The starting design is a 63-residue minibinder that lays two helices against a largely helical, methionine-rich face of its target, the viral A-type inclusion protein from Cytophagales.

Target sequence: MKTILSAALLFIVSLAACNKSAEQVKEIEEEVMAIHDQVMPKMSDIMSLKKQLSAKMVELDSLQQEGVSSTTLAEQKMKAMELSQELTTADSLMMEWMYQYRGDSAKALPAGDALVYFRLEKDKITDVQKRTNQSLEAARDFLK

Starting binder sequence: MISRKELKKFYEEYLRLLKEELKEFIQALKEAGGDSDELKEEIEKVKKALIVYQAFYDKLFKD

Modelled complex:
Amino acid sequence: MKTILSAALLFIVSLAACNKSAEQVKEIEEEVMAIHDQVMPKMSDIMSLKKQLSAKMVELDSLQQEGVSSTTLAEQKMKAMELSQELTTADSLMMEWMYQYRGDSAKALPAGDALVYFRLEKDKITDVQKRTNQSLEAARDFLK
Amino acid sequence: MISRKELKKFYEEYLRLLKEELKEFIQALKEAGGDSDELKEEIEKVKKALIVYQAFYDKLFKD
Repeated sequence: MKTILSAALLFIVSLAACNKSAEQVKEIEEEVMAIHDQVMPKMSDIMSLKKQLSAKMVELDSLQQEGVSSTTLAEQKMKAMELSQELTTADSLMMEWMYQYRGDSAKALPAGDALVYFRLEKDKITDVQKRTNQSLEAARDFLK
Repeated sequence: MISRKELKKFYEEYLRLLKEELKEFIQALKEAGGDSDELKEEIEKVKKALIVYQAFYDKLFKD
């Protein structure tokens, strides 16, 4: 009786540990994808701000051609170029992350290996989000 | 926080914008007589983006 109860208890504990590990994998995968989902709508914002920065650079060129020459115009043009490059970099990071992401394959791994994979991917997509938000904020502040 | 329906719309909108951008770059390359390495590079970047975003869309929202 004790041996049968002990074996049943060990089996129940093993099933609970398996379920807990599977829940942890599901939870971290959901966190990774939640970050991706938050960044995704911002890709069109990047495209829009790059167009606005391009129009700003055309405006600054036009003023220079009309004989308006100042250190301020040159500084504004350089800043617009830098901001456009930062937006381009953020766009590239998102696209490269999506290109290399293998969430479905990782879910088929043992839970320990899957957790390691998704924690790394969470760090990567978090960096993409940070770079995206920083570049958008800087561009918006400049274009005010 | 973004619903699945809203995310699907953002993907569809962004894919549409990428396709429009590709058409614009191809037309600009034609007007340049096919003689612009910069436009050729932009075209390849947009083509890659279309492949990647379309693959994600299909995986997430397949019927």

Near the binder's N terminus, I2 rests on target P41. Along helix 1, binder L7 meets target D37 and M40, binder F10 lies on target P41, and binder Y11 hydrogen-bonds to target H36 while touching M40 and M98. Binder Y14 spans target M40, M43, S44 and M47 and hydrogen-bonds to D91, and binder L17 also reaches target M47. From helix 2, binder K48, V52, Y53 and F56 cover the surface around target M95 and M98, and binder K48 and K59 form salt bridges with target E96 and D104, respectively.

All structures and effects on binding come from computation, not experiment. Each mutant is built from and compared with the incumbent, the best design so far, and substitutions always refer to the binder.

The first mutant combines I2->R, L7->R, K48->F and V52->F, and predicted binding moves sharply downward. No reliable pose emerges, so the new contacts are unknown. The arginines put charge where aliphatic side chains met target P41 and M40, while the phenylalanines remove the partner of target E96 and add bulk near M95. Any of these could be responsible.

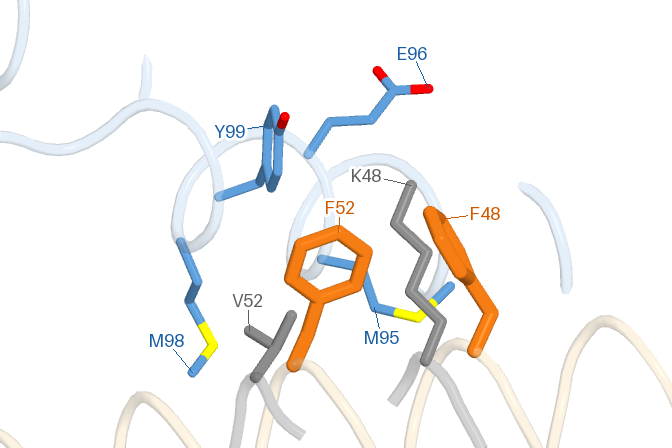
Close-up of V52->F and K48->F with target M95, E96, M98 and Y99, showing old side chains in gray, new ones in orange and target residues in blue. The close-ups each come from a single predicted structure, whose polar contacts are dashed; the discussion ignores those that don't recur across predictions.

For the mutant with F10->Y, Y11->F, L18->F and K48->R, binding is expected to deteriorate greatly. Binder F11 still lies against target H36, M40 and M98 but lacks the hydroxyl that bonded to H36, and binder R48 keeps neither the contact with target M95 nor the bridge to E96. Positions 10 and 18 change little. The losses plausibly outweigh gains such as a hydrogen bond from binder Y53 to target D91.

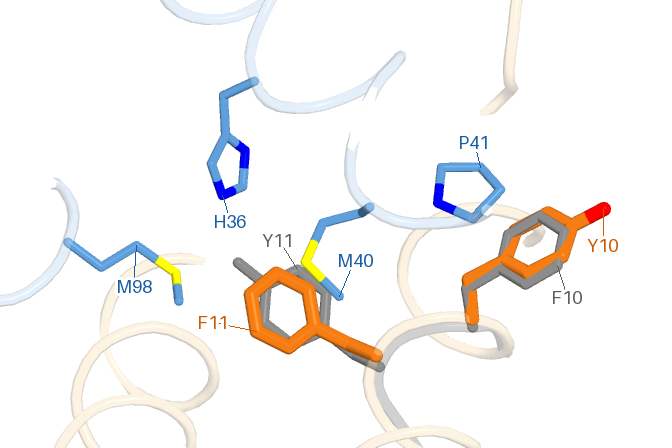
Y11->F and F10->Y with target H36, M40, P41 and M98.

Checked in silico, the set F10->I, V52->N, Y53->E and F56->N looks like a major downgrade. The binder cannot be placed with confidence. Its V52, Y53 and F56 all bear on target M98 in the incumbent, and polar or charged replacements are probably poor partners for that nonpolar side chain.

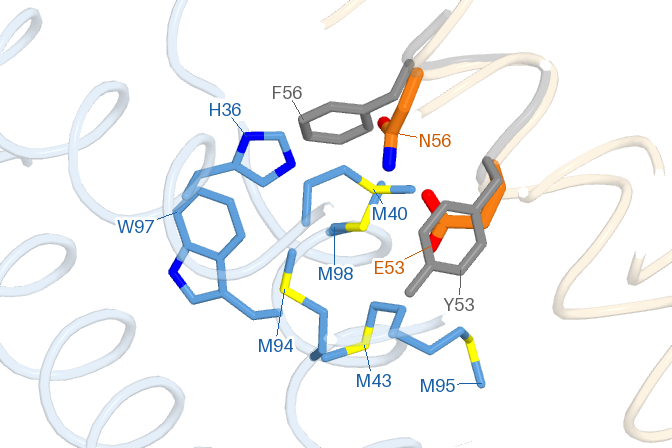
F56->N and Y53->E, laid onto the incumbent's pose, with target H36, M40, M95, W97 and M98.

With Y14->R and L18->F, the binder is predicted to bind much less tightly, and its pose is again uncertain. Binder L18 only grazes target M47, whereas Y14 lies across target M40, M43 and M47. Exchanging that ring for a flexible, charged side chain is the likelier cause, although the two substitutions are not separated.

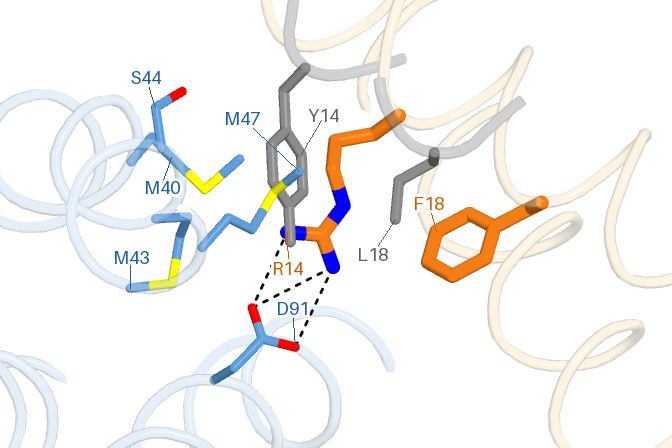
Y14->R and L18->F with target M40, M43, S44, M47 and D91.

According to the prediction, F10->N and Y14->H make the binder worse at holding the target. Binder N10 stays on target P41. Binder H14 keeps the methionine contacts but hydrogen-bonds to target S44 instead of D91. The smaller, more polar ring may only partly replace tyrosine, and asparagine may cover the proline less well.

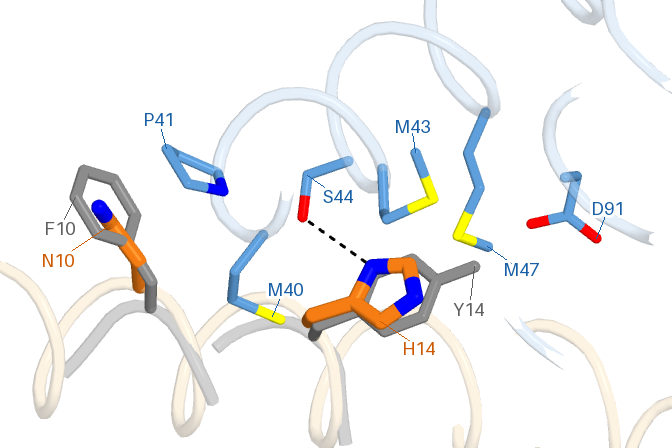
Y14->H and F10->N with target M40, P41, M43, S44, M47 and D91.

When K45->Y and Y53->F enter the binder, computed affinity rises. Binder K45 has no stable partner, but Y45 lies against target D91, S92 and M95 and hydrogen-bonds to both the side chain and the backbone of D91. Binder F53 retains target M40 and M98 and adds M43 and M95, suggesting that a ring without a hydroxyl settles better among methionines. Either change may contribute, and both are carried forward in the new incumbent.

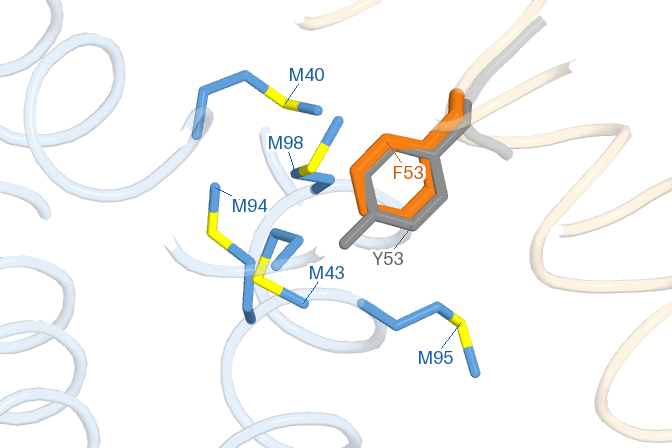
Y53->F with target M40, M43, M94, M95 and M98.

For F10->M, L17->G, L18->K and F53->Y, the direction of predicted binding is downward. Binder M10 keeps target P41, but G17 nearly loses target M47, and the restored Y53 gives up target M43. Binder K18 gains target M47 and a salt bridge to D91, which apparently does not offset the thinner nonpolar packing.

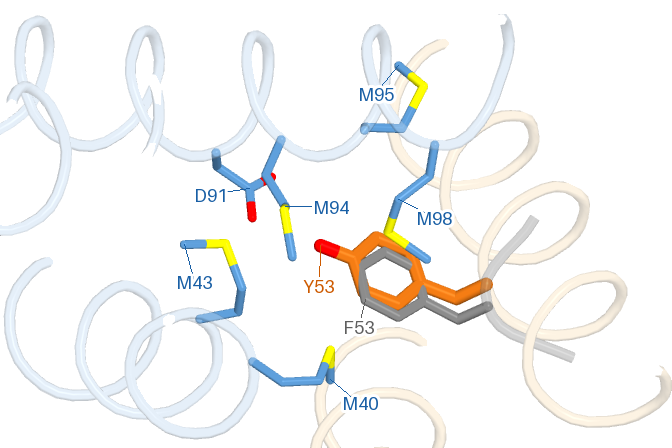
F53->Y with target M40, M43, D91, M94, M95 and M98.

In the mutant with L7->I and K59->R, modelled binding persists essentially unchanged. Binder I7 keeps target D37 but loses M40. Binder R59 trades the bridge to target D104 for hydrogen bonds to the backbone of target M98 and Y101, close to the like charge of target R102. Binder K48 also loses its contacts, while Y45 gains some. These effects may cancel, and the incumbent stays.

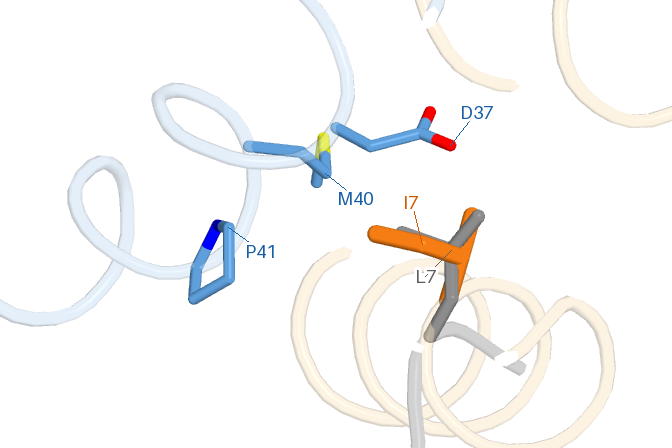
L7->I with target D37, M40 and P41.

Evaluated in silico, V52->L with F56->M looks like a downgrade. Binder F56 spans target H36, W97, M98 and Y101, of which the methionine retains only M98. Binder L52 shifts from target M98 to M95, and binder Y11 loses its hydrogen bond to target H36. A flexible chain seems a poor replacement for a flat ring in this aromatic corner.

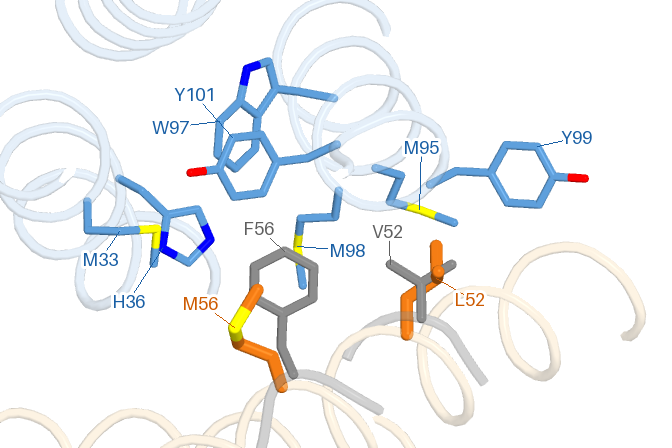
F56->M and V52->L with target H36, M95, W97, M98, Y99 and Y101.

With Y45->S and K48->D, the binder appears in the model to bind less tightly. Serine keeps none of the tyrosine's contacts with target D91, S92 and M95, presumably because it is too short. Binder D48 only brushes target M95 and replaces the partner of target E96 with a like charge.

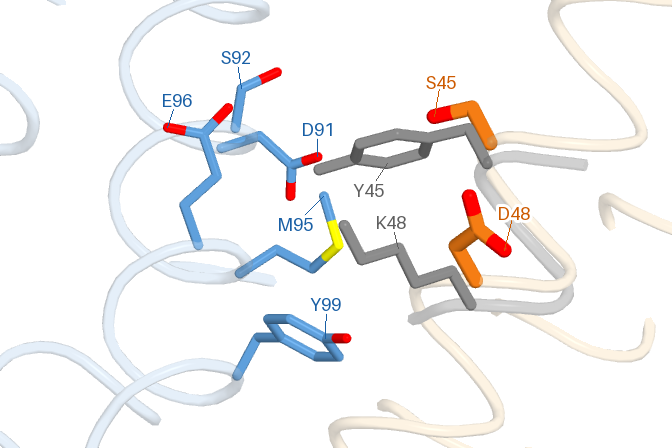
Y45->S and K48->D with target D91, S92, M95, E96 and Y99.

The prediction is that I2->P, L7->T, A49->L and K59->Y make the binder better at holding the target. Position 2 moves from target P41 to D37 and Q38, and binder T7 adds a hydrogen bond to target D37 while keeping M40. Binder L49 packs against target M95, which alanine scarcely reaches. Binder Y59 replaces the bridge to target D104 with a hydrogen bond and rests on target Y101 and D104.

Elsewhere, the bond from binder Y14 to target D91 and the bridge from binder K48 to target E96 disappear, so neither seems essential. Broader packing may explain the gain, but no single substitution can be credited. All four pass into the new incumbent.

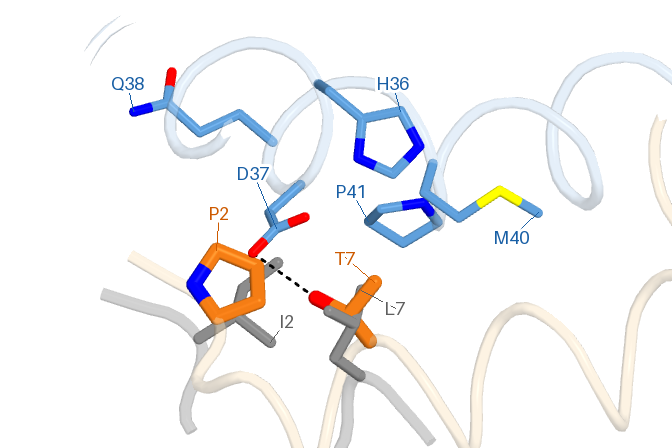
L7->T and I2->P with target H36, D37, Q38, M40 and P41.

When T7->V and F10->A are introduced, predicted affinity holds roughly steady. Binder V7 still touches target D37 but loses the hydrogen bond and the contact with M40, while binder A10 meets target M40 and P41. Neither the hydroxyl nor the large ring appears indispensable in this pairing. The incumbent is retained.

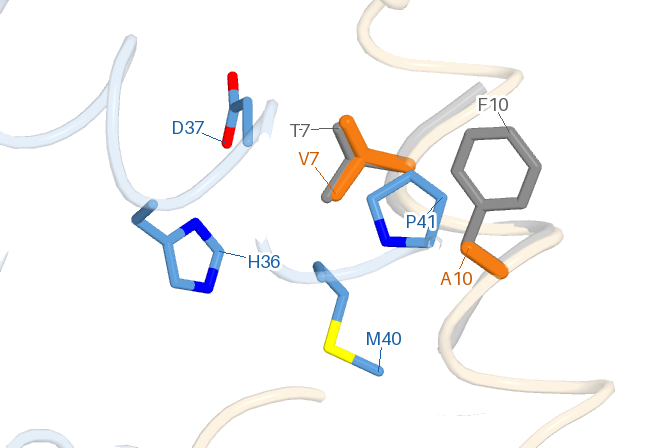
T7->V and F10->A with target H36, D37, M40 and P41.

Under M1->F, F10->W, F53->Y and Y59->F, computed binding moves steeply downward. Binder F1 and W10 keep target Q38 and P41, respectively. Binder Y53, however, loses target M43, M94 and M95, and F59 cannot hydrogen-bond to target D104. A hydroxyl is thus added among methionines and removed beside a carboxylate, and both changes are plausibly unfavorable.

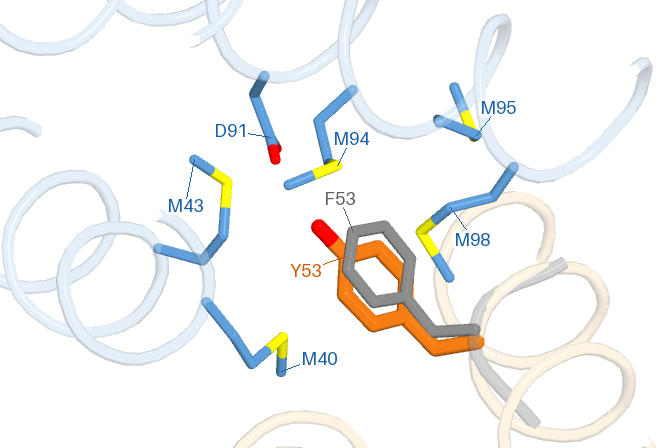
F53->Y with target M40, M43, D91, M94, M95 and M98.

For the mutant with L18->K and Y45->Q, binding is predicted to deteriorate severely. Binder Y45 engages target T88, D91, S92 and M95, whereas glutamine only skims S92. Binder K18 again forms a salt bridge with target D91, but binder Y14 and F53 lose some packing. The bridge seems unable to make up for the tyrosine's combination of ring surface and hydrogen bonds.

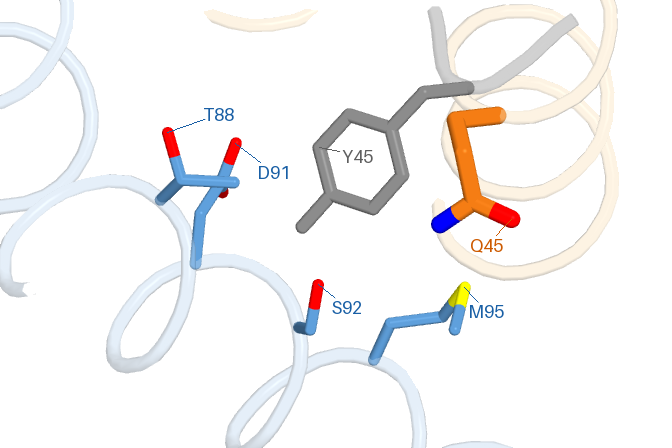
Y45->Q with target T88, D91, S92 and M95.

In silico, E24->Q with F53->P looks like a large step down. Position 24 loses only a marginal contact with target K51. Binder F53 sits among target M40, M43, M94, M95 and M98, and proline retains only M95. Proline may also distort helix 2, making it the more probable cause.

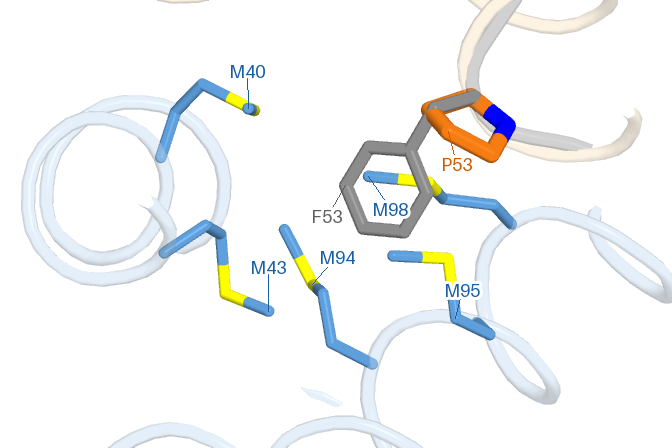
F53->P with target M40, M43, M94, M95 and M98.

With L17->I, L49->S, F56->Y and L60->Q, the binder is expected to bind less tightly. Binder I17 keeps target M47, but S49 and Q60 hardly reach target M95 and M33, respectively, which the leucines cover. Binder Y56 loses target Y101. Reduced nonpolar coverage along helix 2 is a reasonable explanation.

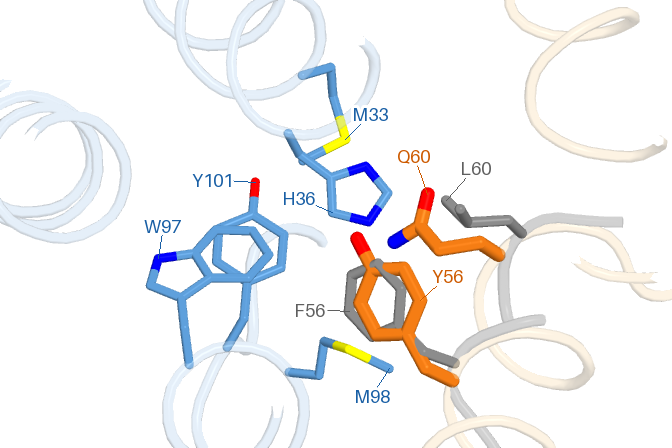
F56->Y and L60->Q with target M33, H36, W97, M98 and Y101.

According to the prediction, F10->Y and Y14->D leave the binder far worse at holding the target. Binder Y10 remains on target P41. Binder D14 bonds to the backbone of target S44 and touches M47 but abandons M40 and M43, and binder Y11 separates from target H36. A short carboxylate is probably ill suited to this methionine surface.

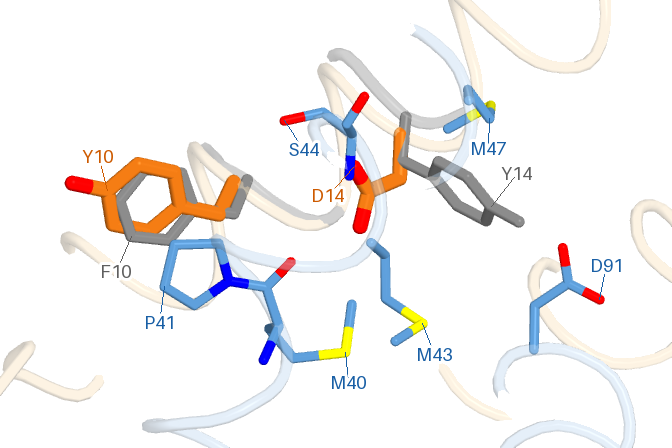
Y14->D and F10->Y with target M40, P41, M43, S44, M47 and D91.

When the binder receives Y11->D, L17->V, K48->L and F56->Y, modelled affinity falls sharply. No dependable pose results, so contacts cannot explain the outcome. One candidate is the exchange of binder Y11, which meets target H36, M40 and M98 in the incumbent, for a small charged residue.

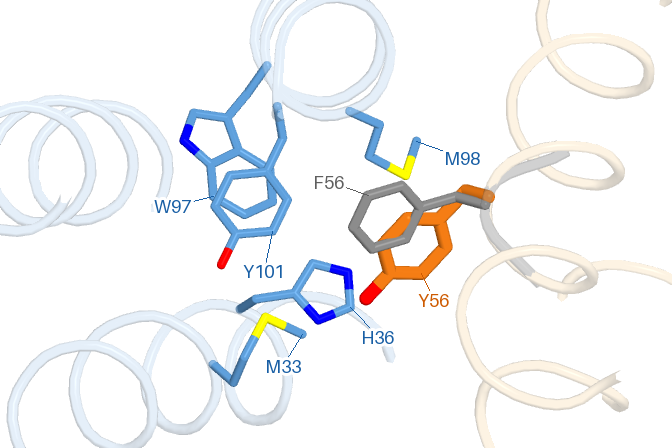
F56->Y with target M33, H36, W97, M98 and Y101.

For Y14->D with F53->L, the direction of predicted binding is strongly downward. Binder D14 makes only glancing contact with target M40, M43, S44 and M47, and binder L53 keeps only target M98. Removing both rings likely leaves much of the methionine patch poorly covered.

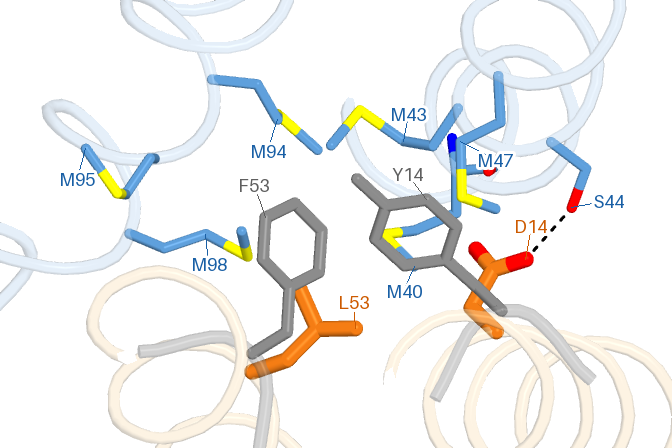
Y14->D and F53->L with target M40, M43, S44, M47, M94, M95 and M98.

The best design overall carries I2->P, L7->T, K45->Y, A49->L, Y53->F and K59->Y. It is predicted to bind better than the starting design, and its interface is modelled with confidence.

Final binder sequence: MPSRKETKKFYEEYLRLLKEELKEFIQALKEAGGDSDELKEEIEYVKKLLIVFQAFYDYLFKD

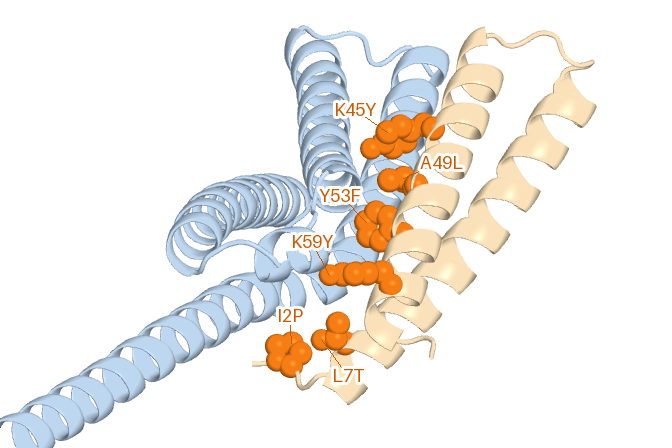
The whole final complex, with the target in pale blue, the binder in pale orange and the side chains that differ from the start as orange spheres.

Against this target, the predictions favor aromatic rings over the methionine patch, with hydroxyls where polar partners are available. Because every mutant changes several residues, the preference at each position is an inference. At the center, they favor phenylalanine at binder position 53, among target M40, M43, M94, M95 and M98, and at binder position 56, against target H36, W97, M98 and Y101. Around these, they favor tyrosines: binder Y11 at target H36, binder Y14 across target M40, M43 and M47, binder Y45 at target T88, D91 and S92, and binder Y59 at target Y101 and D104.

Aliphatic side chains complete the favored surface, with binder L17 and L18 on target M47, binder L49 and V52 on target M95, and binder L60 on target M33. Binder positions 7 and 10 appear more tolerant, at least of smaller uncharged residues. The predictions disfavor charged or small polar replacements for the central rings, a hydroxyl or proline at binder position 53, and removal of the hydroxyls at binder positions 11 and 59. They give little support to adding salt bridges at the expense of packing.